User: How can a nanobody grip a surface where a helix runs beside a strand, mixing acidic side chains, hydrophobic ones and exposed backbone? The target is a bacterial DUF503 domain-containing protein.

Target: MQVVACRITLHLADNHTLKGKRQVVQALTARLRNRFNVSVAEVDSHDLWQTATLGLAVVAPDGAQAQRTIEQVVHFIEDSVRGEGEVVDFQTEYMPGVL

Starting nanobody: EVQLVESGGGLVQPGGSLRLSCAASGRTFGLYSMAWFRQAPGQEREFVAGITFTGRTILYADSVRGRFTNSRDNSKNTLYLQMNSLRAEDTAVYYCAASNYFSLRGFRSVEELNYWGQGTLVTVSS

Predicted structure:
Amino acid sequence: MQVVACRITLHLADNHTLKGKRQVVQALTARLRNRFNVSVAEVDSHDLWQTATLGLAVVAPDGAQAQRTIEQVVHFIEDSVRGEGEVVDFQTEYMPGVL
Amino acid sequence: EVQLVESGGGLVQPGGSLRLSCAASGRTFGLYSMAWFRQAPGQEREFVAGITFTGRTILYADSVRGRFTNSRDNSKNTLYLQMNSLRAEDTAVYYCAASNYFSLRGFRSVEELNYWGQGTLVTVSS
Repeated sequence: MQVVACRITLHLADNHTLKGKRQVVQALTARLRNRFNVSVAEVDSHDLWQTATLGLAVVAPDGAQAQRTIEQVVHFIEDSVRGEGEVVDFQTEYMPGVL
Repeated sequence: EVQLVESGGGLVQPGGSLRLSCAASGRTFGLYSMAWFRQAPGQEREFVAGITFTGRTILYADSVRGRFTNSRDNSKNTLYLQMNSLRAEDTAVYYCAASNYFSLRGFRSVEELNYWGQGTLVTVSS
């Protein structure tokens, strides 16, 4: 069993309210949960109008499957925010421990 | 961890082309964003090109934009640098580097890369 975590930061250049940011984040996280077997939440930057920081985790039988899933998830995020924002950084990691 | 081995360096005439490869082994290559750096004698390592682990974001130094193409094939665990219209100032040892972290600004910095290859020499000379 493998768990991969990813922290993703988005810049929403045309967003000027917290309400607008929350709507973008809520729509994105709902779409992610519907498309993928992932856990996702906004984990930082809650007070910023133009910055959204998402944390997500994938569990898979092995590292190769976990990697393929997280690759698809990040690709989906990049496509979903095109025109409204951009992915400005991310960090990925295999989480320690096996059950 | 990740081990990186560059290849494809050599001697080429000005205006020529060369393709560098970086083979990765060890842990899963597909979670790593990758970069090319180069170092001329007596100079510091400088950023050449970067690519995210998805392959969707590709960065270039201004000096190589339009002449170099950075790409990756995750099924082969390989990073490529196609270098066209080579110039004498492109002469350097080229290094492949990798990190599990990416930022649009920071990925151009030596300090942001965790793993490095040994380098491959490119010489552009008549």

Advisor: It has to offset the cost of stripping water from polar groups while fitting the nonpolar ones. Nothing here comes from an assay: structures and binding effects are all model predictions. Numbering runs sequentially along each chain, without an antibody scheme. Mutations are always in the binder, and each variant is compared with the template, the best design so far.

User: Up, down or flat: how does R56I affect binding?

Advisor: Down, by prediction. In CDR2, R56 hydrogen-bonds to target H75, lies against E78 and forms a salt bridge with D79, though it also sits near the like-charged R82. Isoleucine cannot make those polar links, which may matter in this pose. The variant has no reliable placement on the target.

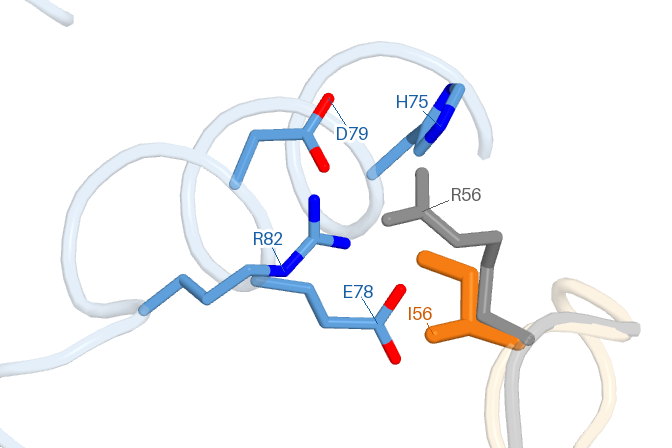
R56I overlaid on the template's pose near target H75, E78, D79 and R82, with the old side chain gray, the new one orange and target residues blue. In every panel, a dashed line is a polar contact in that particular model; a bond that most other predictions lack is treated as absent in the text.

User: If we swap in Y101M, does the binder hold on any differently?

Advisor: Yes, it is predicted to lose some hold. Y101 in CDR3 rests against target D89 and Q91. A flexible methionine may cover that strand less well than a flat ring, but its placement is uncertain.

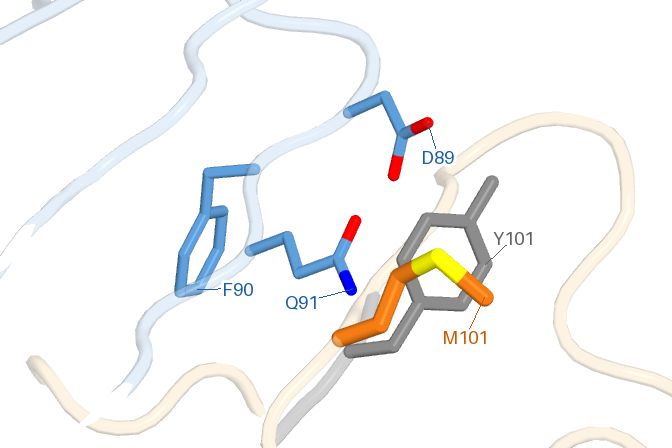
Y101M beside target D89, F90 and Q91.

User: Does R56F+Y101E+F102L+L104F impair binding?

Advisor: Yes, predicted binding is impaired, and the pose is unresolved. R56 loses its charge, and glutamate enters where Y101 meets acidic target D89. F102 and L104 contact target F90 and V88 and pair with their backbone, so reshaping them could also hurt. No single cause stands out.

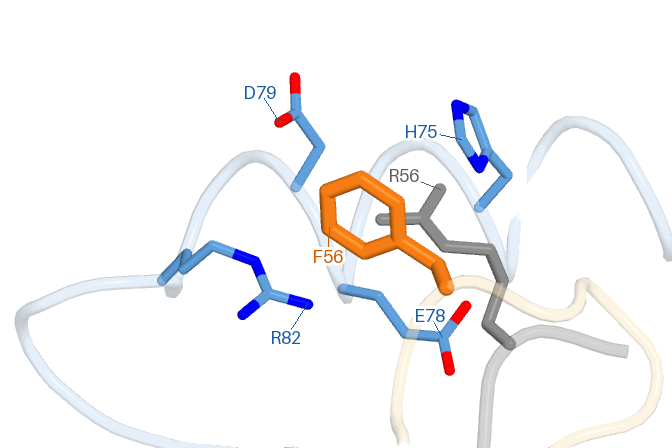
R56F near target H75, E78, D79 and R82.

User: Would ordering T28R+G30Y+R56Y+N100Y give me a better binder?

Advisor: No, a worse one is expected. In CDR1, T28 hydrogen-bonds to target Y94 and G30 grazes Q67; in CDR3, N100 hydrogen-bonds with target T92. Larger side chains could crowd these spots, and R56's salt bridge goes too. Without a trustworthy pose, these remain guesses.

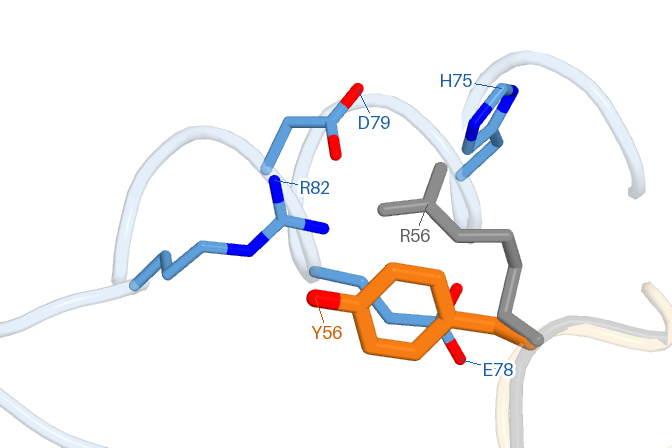
R56Y overlaid on the template's pose near target H75, E78, D79 and R82.

User: How does T57F+L104R change affinity?

Advisor: It is predicted to raise it greatly. T57 in CDR2 only skims target E78, whereas F57 nestles among E71, V74, H75 and F90, between helix and strand. R104 keeps leucine's backbone pairing and contact with target V88, adding contact with V87 and a salt bridge to E78. Burying a ring and pairing charges could both contribute.

The pose shifts: binder T52 gains a hydrogen bond to target E71, F53 reaches target A64 and Q67, and CDR1 gives up some contacts. This becomes the template.

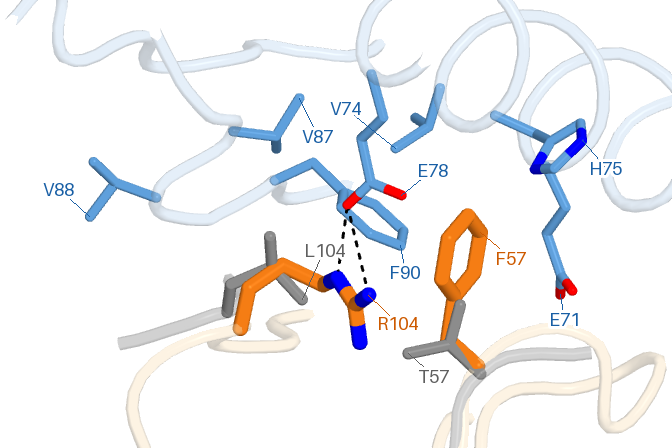
T57F and L104R near target V74, H75, E78, V88 and F90, with the old binder overlaid on the new pose.

User: Would L31I+S103N strengthen the grip?

Advisor: No, the modelled grip is much weaker. L31 in CDR1 touches target G63 and Y94; I31 spreads over V4, Q67 and T92 through Y94. N103 in CDR3 leans on target D89, which serine only brushes. But the pose moves, costing binder T52 and F53 their new helix contacts, which may outweigh the gains.

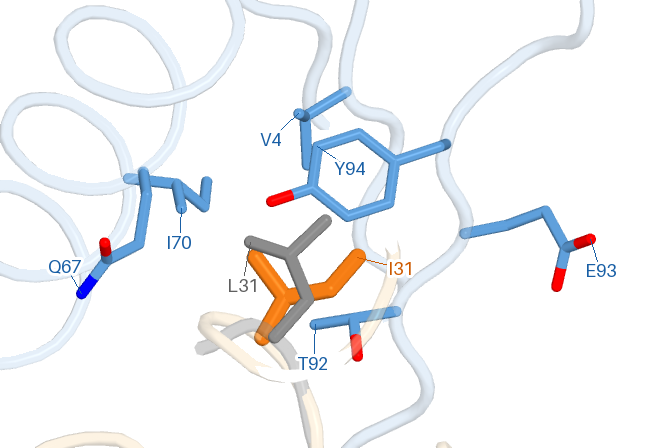
L31I near target V4, Q67, T92 and Y94, with the old binder overlaid on the new pose.

User: Is binding up, down or flat with F107Y?

Advisor: Up, in the model. Neither residue at this CDR3 position touches the target consistently, so contacts do not explain the gain. The added hydroxyl might influence the loop's shape. Y107 joins the template.

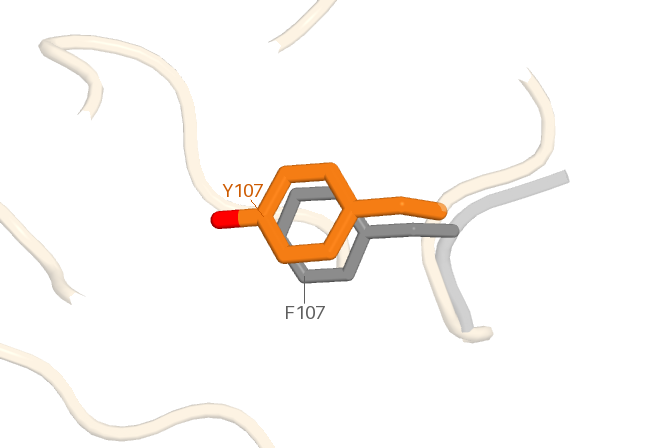
F107Y, with no target residue close enough to draw.

User: With G30Y+L31I+R56I+S103N swapped in, does it hold on differently?

Advisor: Yes, it is predicted to hold far better. Where glycine hardly reaches the target, Y30 hydrogen-bonds to Q2 and covers G63, A64 and Q67. Position 31 trades target A64 for T92, I56 adds target Q72 to arginine's contacts with E71 and H75, and N103 stays peripheral.

R56I and L31I+S103N fare poorly earlier, so context evidently matters. R56 has no salt bridge left in this pose, which may make it cheaper to replace. No mutation can claim the gain alone, and all four enter the template.

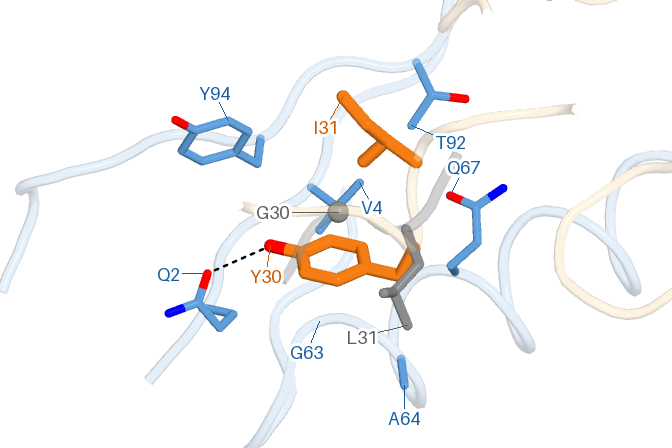
G30Y and L31I near target Q2, G63, A64, Q67 and T92.

User: Does Y30F impair binding?

Advisor: No, predicted binding is left about intact. Removing the hydroxyl ends the hydrogen bond to target Q2, and F30 makes no lasting contact. Y30's contacts therefore seem dispensable, though the template keeps it.

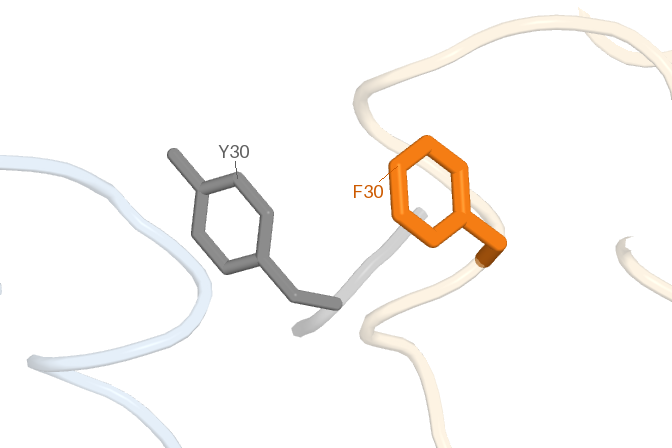
Y30F, with the old binder overlaid on the new pose and no target residue close enough to draw.

User: Would I get a better binder by ordering T52L+N100S?

Advisor: No, a much worse one by prediction, with no dependable pose. Leucine cannot replace T52's hydrogen bond to target E71, and the shorter serine may not sustain N100's bonding to the target backbone at T92. Either could be responsible.

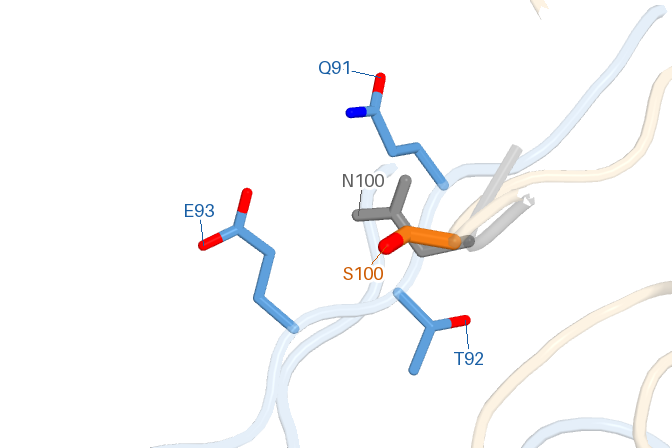
N100S overlaid on the template's pose near target Q91, T92 and E93.

User: What does Y30N+T52A+F57Q+F102G do to affinity?

Advisor: It is expected to lower it sharply, and the binder's position becomes uncertain. T52's hydroxyl disappears along with the rings at 30, 57 and 102. Since F57 and F102 both touch target F90, lost hydrophobic burial is a plausible contributor.

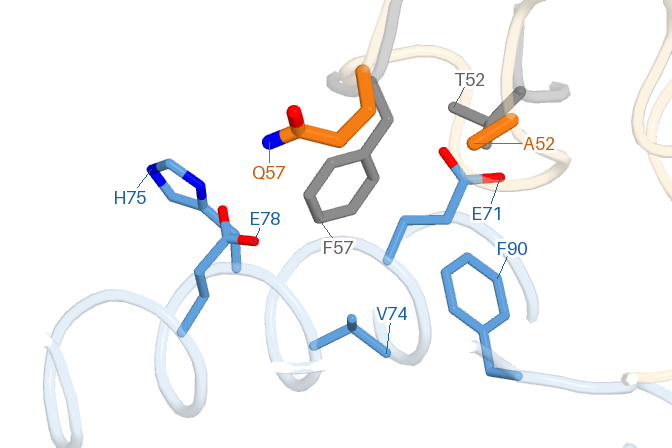
F57Q and T52A overlaid on the template's pose near target E71, V74, H75 and F90.

User: Would G55R+F57Y+F102W+R104K tighten the grip?

Advisor: No, it greatly weakens the predicted grip. R55 in CDR2 forms a salt bridge with target E71, which glycine scarcely touches, while binder T52 loses its bond there. Y57 leaves target V74 and H75 and hydrogen-bonds to E78, K104 takes the salt bridge from target E78 to E86, and W102 keeps its contacts with F90. The new polar links apparently fail to repay the ones displaced and the lost helix packing.

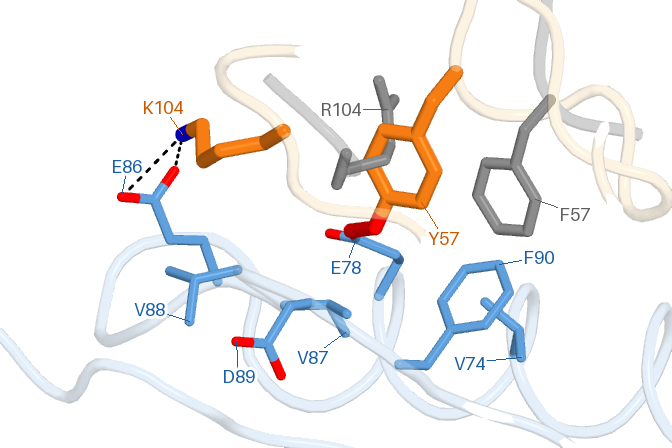
F57Y and R104K near target V74, E78, E86, V87 and F90.

User: Up, down or flat for Y30R+F53L?

Advisor: Down, as computed. R30 gives up tyrosine's contacts and just grazes target A64, while L53 in CDR2 preserves phenylalanine's contacts with A64, Q67 and E71. Binder T28 and I31 also slip off target Y94 and T92. Since Y30F is tolerated, losing Y30's contacts is unlikely to be the whole explanation.

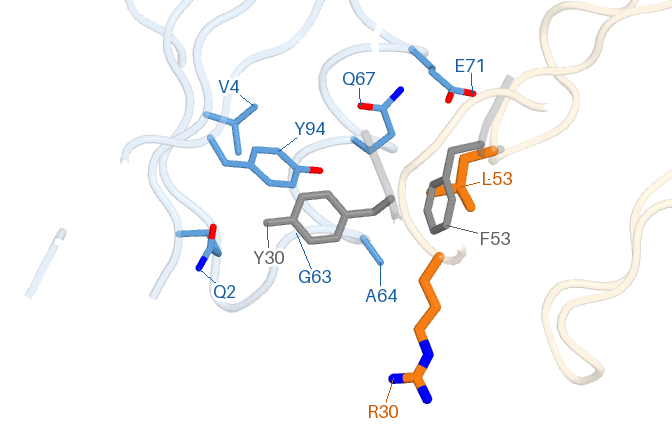
Y30R and F53L near target Q2, A64, Q67 and E71.

User: If we swap in T28V+I56S+F57L+N100T, does the hold change?

Advisor: Yes, the model has it losing much of its hold, with no convincing pose. The smaller S56 and L57 offer less surface around target H75, T100 lacks asparagine's amide beside target T92, and V28 removes a hydroxyl near target Y94. Their effects cannot be separated.

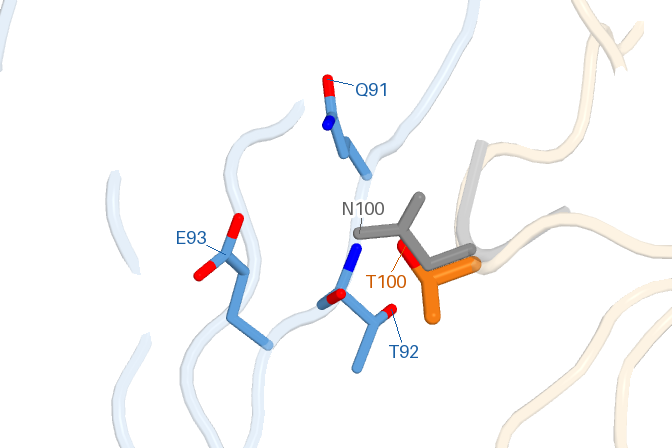
N100T overlaid on the template's pose near target Q91, T92 and E93.

User: Is binding impaired by Y101F?

Advisor: No, it is predicted to stay about the same. F101 loses the hydrogen bond to target D89 but still lies across D89 and Q91. Together with Y101M, this suggests the ring matters more than its hydroxyl. The template retains Y101.

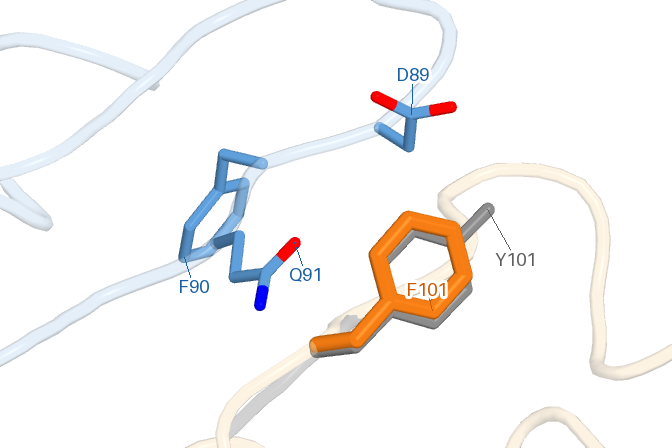
Y101F beside target D89, F90 and Q91.

User: Would ordering F57T get me a better binder?

Advisor: No, a far worse one is predicted. Threonine no longer reaches target V74, H75 or F90 and only brushes E71. Binder F53 picks up target F90, but CDR1 contacts fall away. This single reversal isolates position 57 and suggests that filling the space between helix and strand anchors the interface.

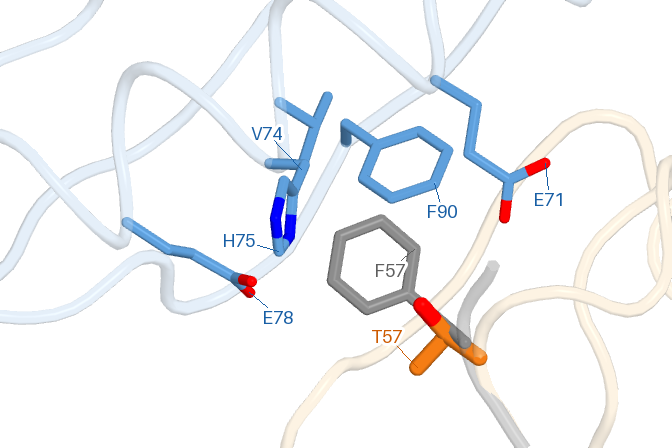
F57T near target E71, V74, H75, E78 and F90.

User: How does T28I+Y30L+T52R+N100L change affinity?

Advisor: Predicted affinity drops steeply, and no credible pose emerges. I28 and L30 reshape CDR1 near target Y94 and Q67. R52 could complement target E71 in charge but may be too long for threonine's place, and L100 cannot hydrogen-bond to target T92 through its side chain. The blame is unassigned.

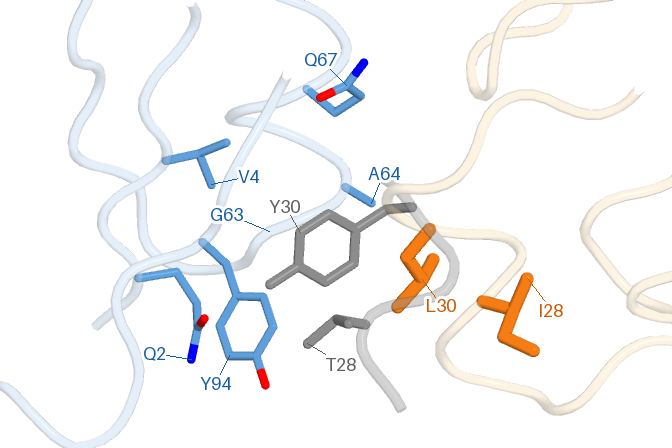
Y30L and T28I overlaid on the template's pose near target Q2, A64, Q67 and Y94.

User: Which design comes out best overall?

Advisor: The one carrying G30Y+L31I+R56I+T57F+S103N+L104R+F107Y. It is predicted to bind far better than the start, with a confidently modelled interface.

Final nanobody: EVQLVESGGGLVQPGGSLRLSCAASGRTFYIYSMAWFRQAPGQEREFVAGITFTGIFILYADSVRGRFTNSRDNSKNTLYLQMNSLRAEDTAVYYCAASNYFNRRGYRSVEELNYWGQGTLVTVSS

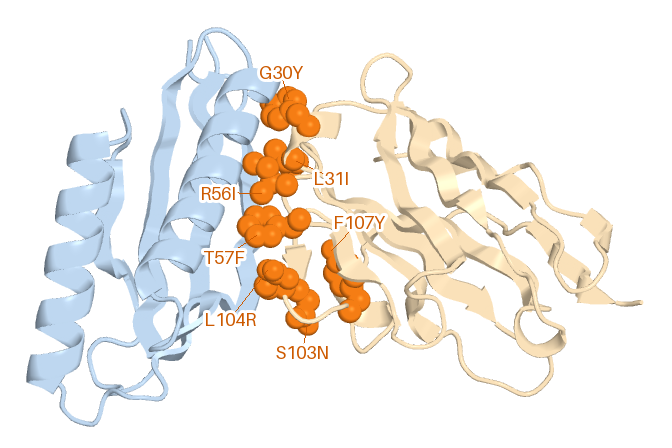
The final complex, with the target pale blue, the binder pale orange and side chains that differ from the start as orange spheres.

User: What does this target want from a binder?

Advisor: The predictions most clearly favor phenylalanine at binder position 57, against target V74, H75 and F90. They also favor CDR3 running along the target strand, with N100, F102 and R104 pairing with the backbone of T92, F90 and V88. Position 101 suits an aromatic ring, and binder R104 and R105 meet acidic target E78 and E86. On the helix, small hydroxyl-bearing T52 and T54 engage target E71, flanked by hydrophobic F53 and I56. Most of these preferences rest on contacts or combined mutations, so they are less certain than the one at 57.

Position 30 accepts tyrosine or phenylalanine, and Y107 is favored without direct contact. The predictions argue against shrinking F57, putting methionine at 101, or adding salt bridges at the expense of existing packing. Every variant replacing T52 or N100 fares worse, though neither is changed alone. Positions 31, 56 and 103 are best judged in the context of the whole design.